User: The target is the ciliary neurotrophic factor receptor subunit alpha-like protein from Actinopteri: MLCARVQYERMGSDVTMQCGALEADASVTWKVNGTDVRAQRVEKGPLLTLMEVDLSSNGLYSCFQNPNGERRDQINLRVGSE

The starting antibody Fv, numbered sequentially along its heavy (H:) and light (L:) chains: VH: QVQLQESGPGLVAPSQSLSITCTVSGFSLTSYRVNWVRQPPGKGLEWLGMIYPDGRTAYNSALKSRLSISKDNSKSQVFLKMNSLHTDDTARYYCARDEITTMDYWGQGTTVTVSS VL: DIVLTQSPASLSASVGETVTITCRASGNINGYLAWYQQKQGKSPQLLVYYASYRADGVPSRFSGSGSGTQYSLKINSLQPDDFGSYYCQHYSVPRTFGGGTKLEIK

Expert: All structures and binding effects here are computed, not measured.

User: What does the swap L:G31K do?

Expert: It is expected to enhance affinity, and this becomes the working design. L:Gly31, in CDR-L1, has no lasting contact with the target, and lysine only grazes the target's Gln18, so the contacts leave the gain largely unexplained.

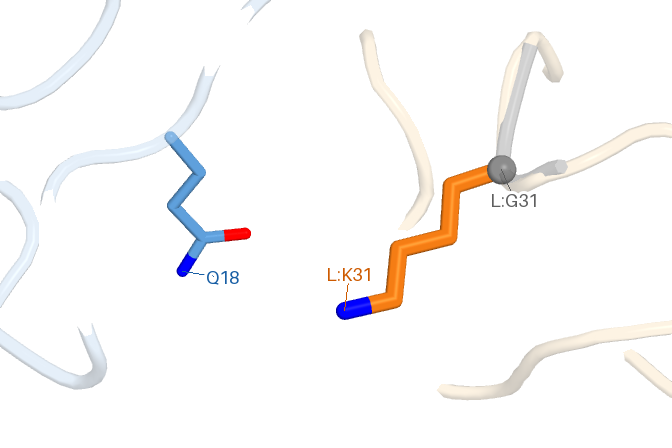
L:G31K near Gln18, with the old residue gray, the new one orange and the target blue. In every panel, a dashed line is a polar contact in that particular model; only those that persist from model to model count as bonds in the text.

User: How about H:R33K, H:Y52R and L:Y50F together?

Expert: Computed binding goes down, so the working design stands. H:Lys33 keeps the salt bridge to the target's Asp14, while H:Arg52 trades packing against the target's Glu52 for a salt bridge. L:Phe50 holds on to the target's Thr16 and Leu47 but loses Gln18. H:Asp54 also ends up near Glu52, a potentially repulsive pairing. No single swap can be blamed.

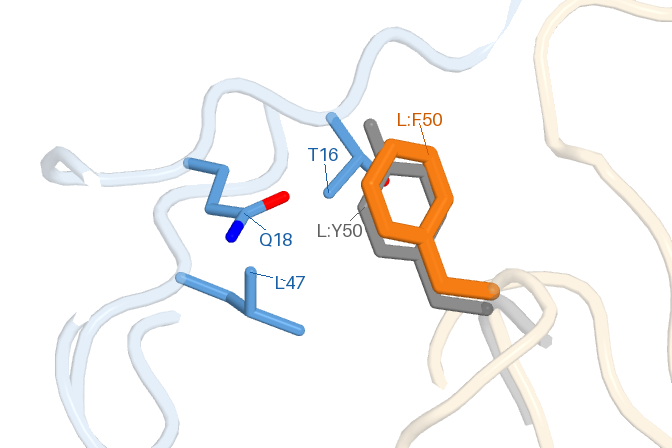
L:Y50F with the target's Thr16, Gln18 and Leu47.

User: And L:Y53I, in CDR-L2?

Expert: This design is predicted to bind more weakly and is set aside. L:Tyr53 hydrogen-bonds to the target's Gln18 and lies against Ala24, Pro46 and Leu47, whereas isoleucine reaches only Leu47. A broad ring probably covers this patch better than a short, branched side chain.

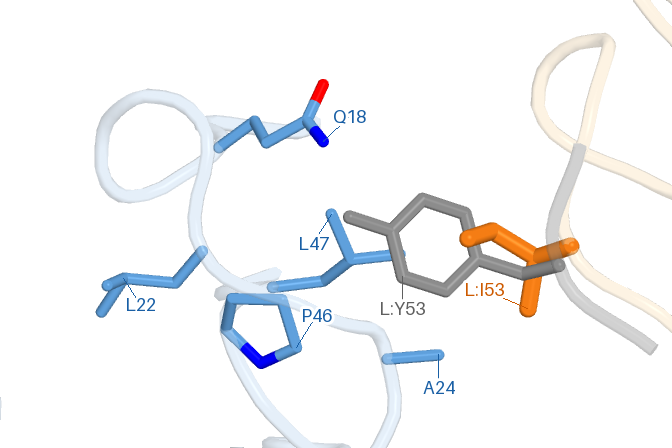
L:Y53I with the target's Gln18, Ala24, Pro46 and Leu47.

User: What happens with L:Y32E, in CDR-L1?

Expert: It is far less likely to bind, by the model, and is dropped. L:Tyr32 hydrogen-bonds to the target's Glu9 and the backbone of Thr16, and also rests against Thr16. Glutamate keeps only the backbone bond and puts a negative charge beside Glu9. New contacts from L:Asn30 to Glu9 and L:Arg95 to Asp14 apparently cannot compensate.

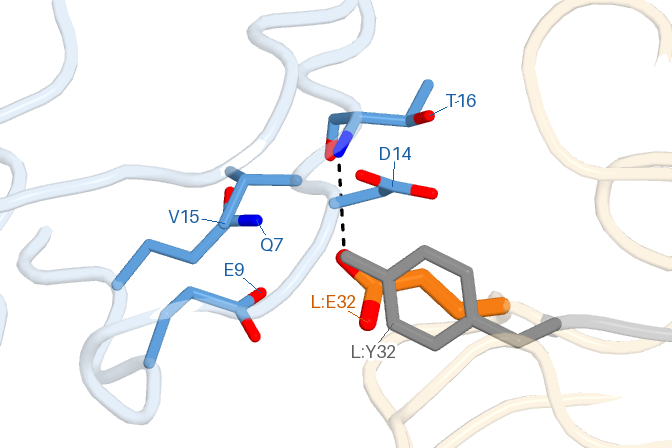
L:Y32E with the target's Glu9, Asp14 and Thr16.

User: What about combining H:I100T, H:D104A and L:Y53F?

Expert: The combination comes out far ahead in the prediction, and all three swaps enter the working design. In CDR-H3, H:Thr100 keeps isoleucine's contacts with the target's Val42 and Thr49 but leaves Lys44, which now forms a salt bridge with L:Asp56. Neither residue at H:104 steadily touches the target. L:Phe53 gives up the hydrogen bond to Gln18, yet lies against it as well as Ala24, Pro46 and Leu47. The hydroxyl therefore looks dispensable, though credit cannot be divided among the swaps.

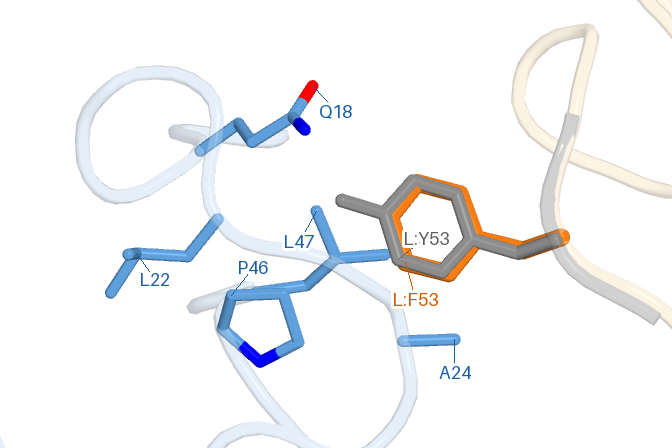
L:Y53F with the target's Gln18, Ala24, Pro46 and Leu47.

User: How do H:E99D, L:Y32R and L:S92D fare together?

Expert: They are expected to reduce affinity sharply, and none is kept. L:Arg32 forms a salt bridge with the target's Glu9 but loses tyrosine's hold on Thr16. L:Asp92, in CDR-L3, merely brushes the target's Arg10 and Ser13, and H:99 has no stable contact either way. Losing Thr16 is a plausible cause, but this design does not isolate it.

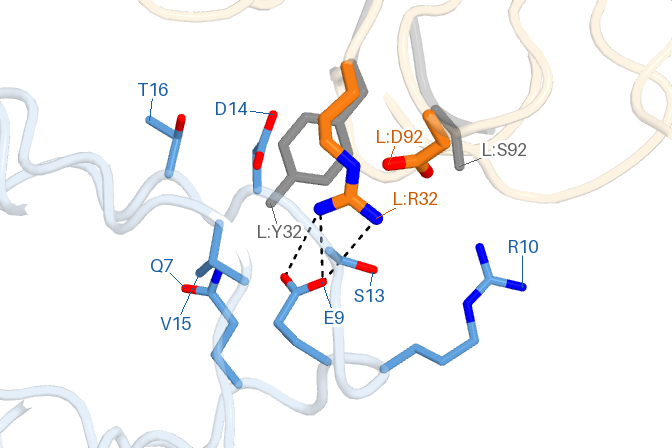
L:Y32R and L:S92D with the target's Glu9, Arg10, Ser13 and Thr16.

User: Suppose the swaps are H:Y52E, L:Y32V and L:F53K?

Expert: Computed binding falls steeply, and the working design stays. The model cannot place this variant reliably, so its contacts are unknown. The swaps remove the rings that meet the target at Glu52, at Glu9 and Thr16, and around Pro46. Any or all of those losses could matter.

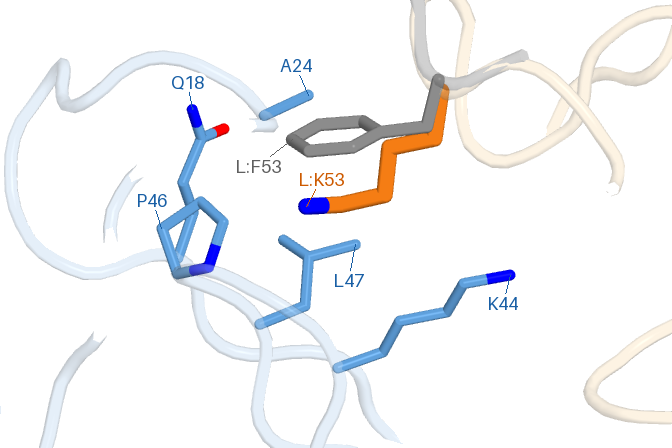
L:F53K laid onto the earlier design's pose, with the target's Gln18, Ala24, Pro46 and Leu47.

User: And H:S31D with H:T100I and L:Y32Q?

Expert: That design lands far behind in the prediction and is discarded. L:Gln32 preserves the contacts with the target's Thr16 but misses Glu9, which L:Asn30 picks up. H:Ile100 touches Val42 and Thr49 as threonine does, and H:31 stays free of steady contact. The target's Lys44 exchanges its salt bridge with L:Asp56 for a hydrogen bond with L:Tyr49. Either the lost ring or the lost bridge might contribute.

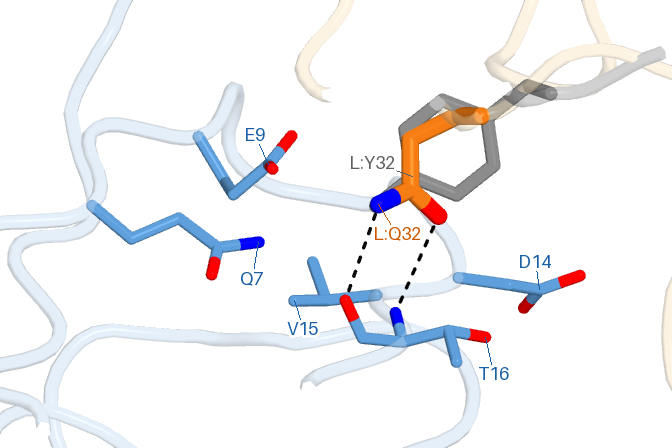
L:Y32Q with the target's Glu9 and Thr16.

User: What comes of H:R56F, L:Y50H and L:F53Y?

Expert: The result is much less likely to bind, by the model, and is not adopted. No trustworthy pose emerges. The swaps remove H:Arg56's salt bridge to the target's Glu52 and alter the rings that flank Leu47. Tyrosine at L:53 is compatible with earlier designs, so suspicion leans toward the other two swaps.

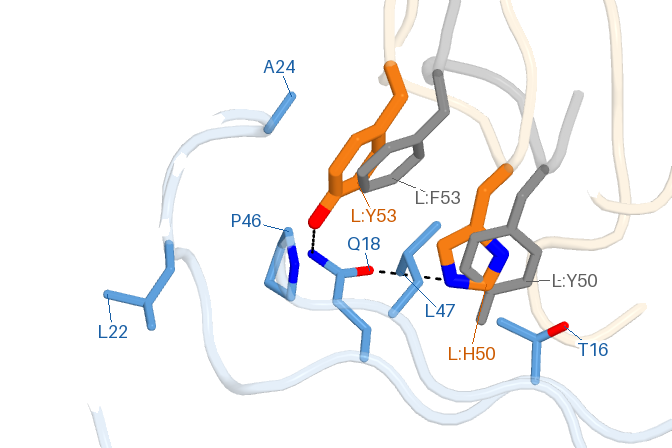
L:F53Y and L:Y50H with the target's Thr16, Gln18, Pro46 and Leu47.

User: What does H:Y52I do alone, in CDR-H2?

Expert: It is predicted to bind much more weakly, so tyrosine stays. The ring of H:Tyr52 rests against the target's Glu52, which isoleucine scarcely reaches, and H:Asp54 now sits near that same negative charge. Hydrophobicity alone seems a poor substitute for the ring's reach and flat face.

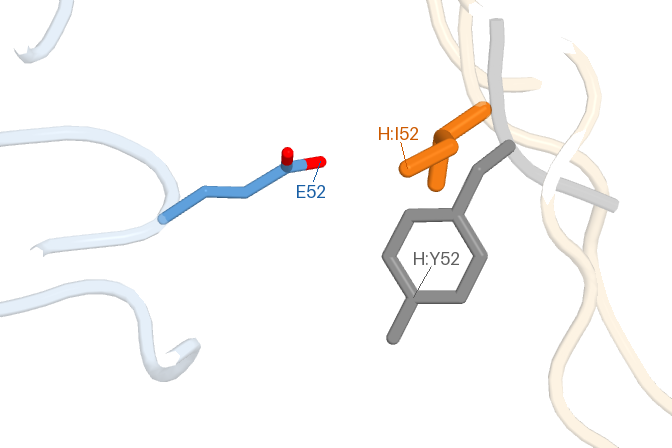
H:Y52I with the target's Glu52.

User: What about L:R95K, in CDR-L3?

Expert: Computed binding goes up, and the swap joins the working design. Neither side chain has a lasting target contact. Elsewhere, H:Arg33 gains a salt bridge to the target's Glu52 and H:Thr100 settles against Met51. The benefit may be indirect, with the smaller lysine letting neighboring loops adjust.

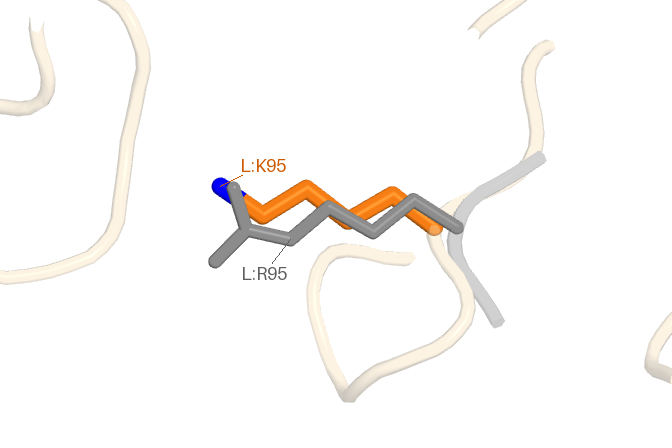
L:R95K, with no target residue close enough to be drawn.

User: How does L:Y32L compare?

Expert: It comes out far behind in the prediction and is left out. Leucine cannot make tyrosine's hydrogen bonds to the target's Glu9 and Thr16 backbone, and it only skims Thr16. H:Thr101 also loses Met51, while L:Tyr49 gains Lys44. This polar site appears to need more than nonpolar bulk.

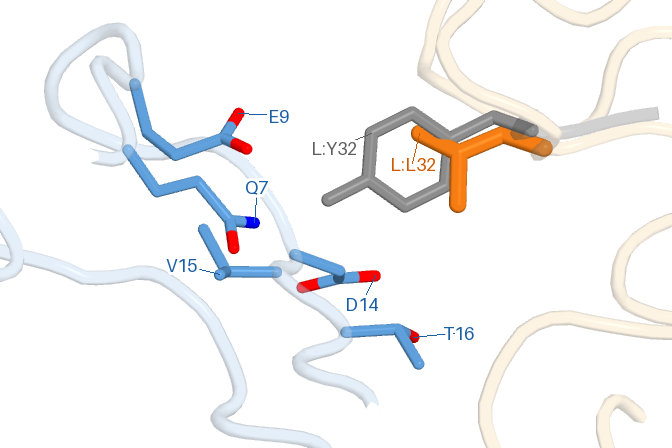
L:Y32L with the target's Glu9 and Thr16.

User: And L:Y32R on its own?

Expert: A large drop in affinity is expected, so L:Tyr32 remains. Arginine again pairs with the target's Glu9 and lets go of Thr16, this time with no other swap involved. Complementary charge apparently cannot replace a ring that packs and hydrogen-bonds across both residues.

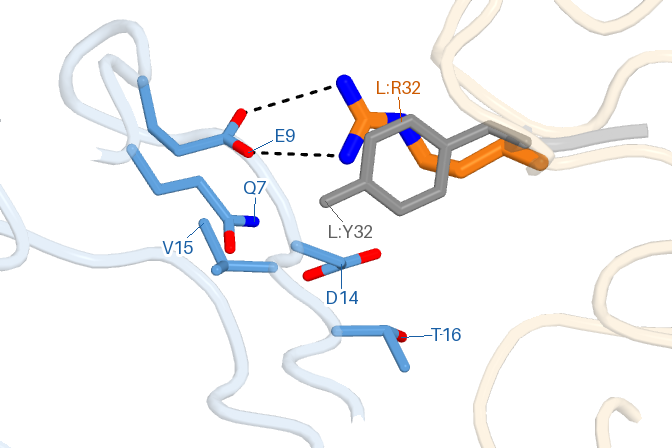
L:Y32R with the target's Glu9 and Thr16.

User: What happens with H:Y52T?

Expert: The design is far less likely to bind, by the model, and is passed over. Like isoleucine, threonine hardly meets the target's Glu52. Both are short and branched, and they differ in polarity, which points to size and shape as what tyrosine supplies.

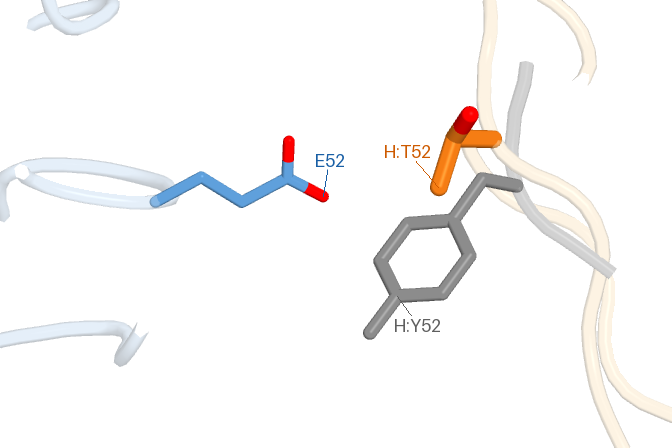
H:Y52T with the target's Glu52.

User: What about H:R33K by itself, in CDR-H1?

Expert: Weaker binding is predicted, and arginine is retained. H:Arg33 bridges the target's Asp14 and Glu52, while lysine holds only Asp14. H:Asp54 also comes close to Glu52, and H:Thr101 loses Met51. Arginine's broad guanidinium group can probably serve both acids in a way that lysine's single amine cannot.

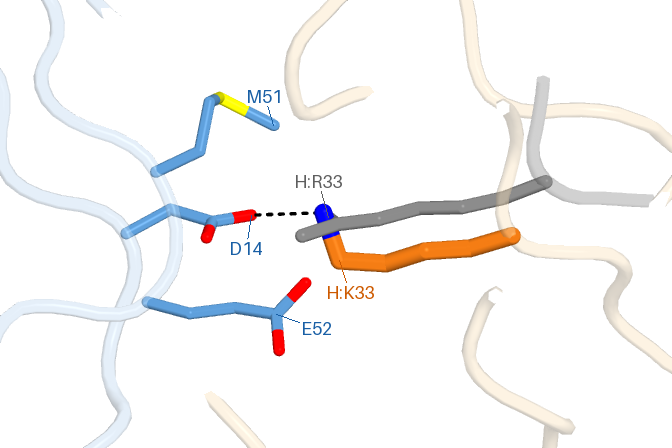
H:R33K with the target's Asp14, Met51 and Glu52.

User: And H:P53E, L:V93L and L:K95R together?

Expert: Computed binding goes down, leaving the working design unchanged. H:Pro53 has no steady contact, but glutamate there brings a like charge near the target's Glu52. L:Leu93 adds only a glancing touch on Arg10, and L:Arg95, still without a stable contact, undoes an earlier gain. Repulsion and the reversal could both play a part.

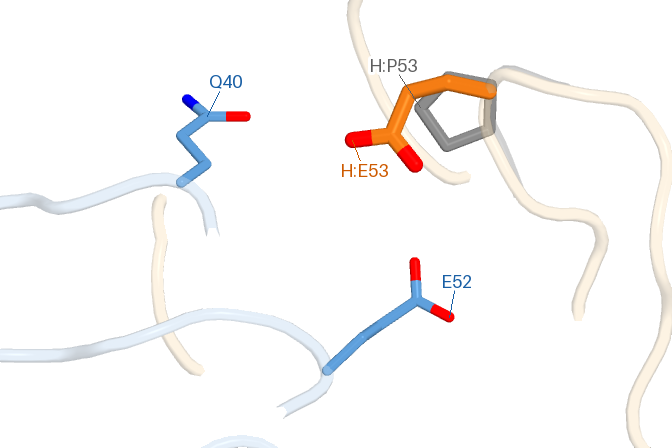
H:P53E with the target's Gln40 and Glu52.

User: Which design is best overall?

Expert: The one carrying H:I100T, H:D104A, L:G31K, L:Y53F and L:R95K. It is predicted to bind far more tightly than the start, with a confidently modelled interface.

Its sequence: VH: QVQLQESGPGLVAPSQSLSITCTVSGFSLTSYRVNWVRQPPGKGLEWLGMIYPDGRTAYNSALKSRLSISKDNSKSQVFLKMNSLHTDDTARYYCARDETTTMAYWGQGTTVTVSS VL: DIVLTQSPASLSASVGETVTITCRASGNINKYLAWYQQKQGKSPQLLVYYASFRADGVPSRFSGSGSGTQYSLKINSLQPDDFGSYYCQHYSVPKTFGGGTKLEIK

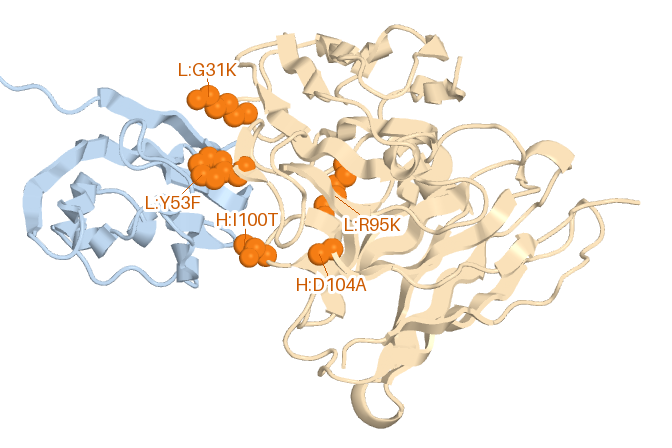
The whole final complex, with the target pale blue, the binder pale orange and the side chains that differ from the start as orange spheres.

User: What does this target want from a binder?

Expert: The predictions favor aromatic rings on its strands and positive charges at its acids. L:32 prefers tyrosine, which spans the target's Glu9 and Thr16. H:52 prefers tyrosine against the target's Glu52, and H:33 prefers arginine, bridging Asp14 and Glu52. L:53 suits a ring over Gln18, Ala24, Pro46 and Leu47, where phenylalanine suffices.

Other contacts in the best model are not tested singly: H:Arg56 pairs with Glu52, L:Asp56 pairs with Lys44, L:Tyr50 covers Thr16 and Leu47, and H:Thr100 and H:Thr101 together meet Asp14, Val42, Thr49 and Met51. At the margins, lysine is favored at L:31 and L:95, for less clear reasons.

The predictions argue against replacing the key rings with short aliphatic side chains, trading them for a salt bridge, or placing acids beside the target's Glu9 or Glu52.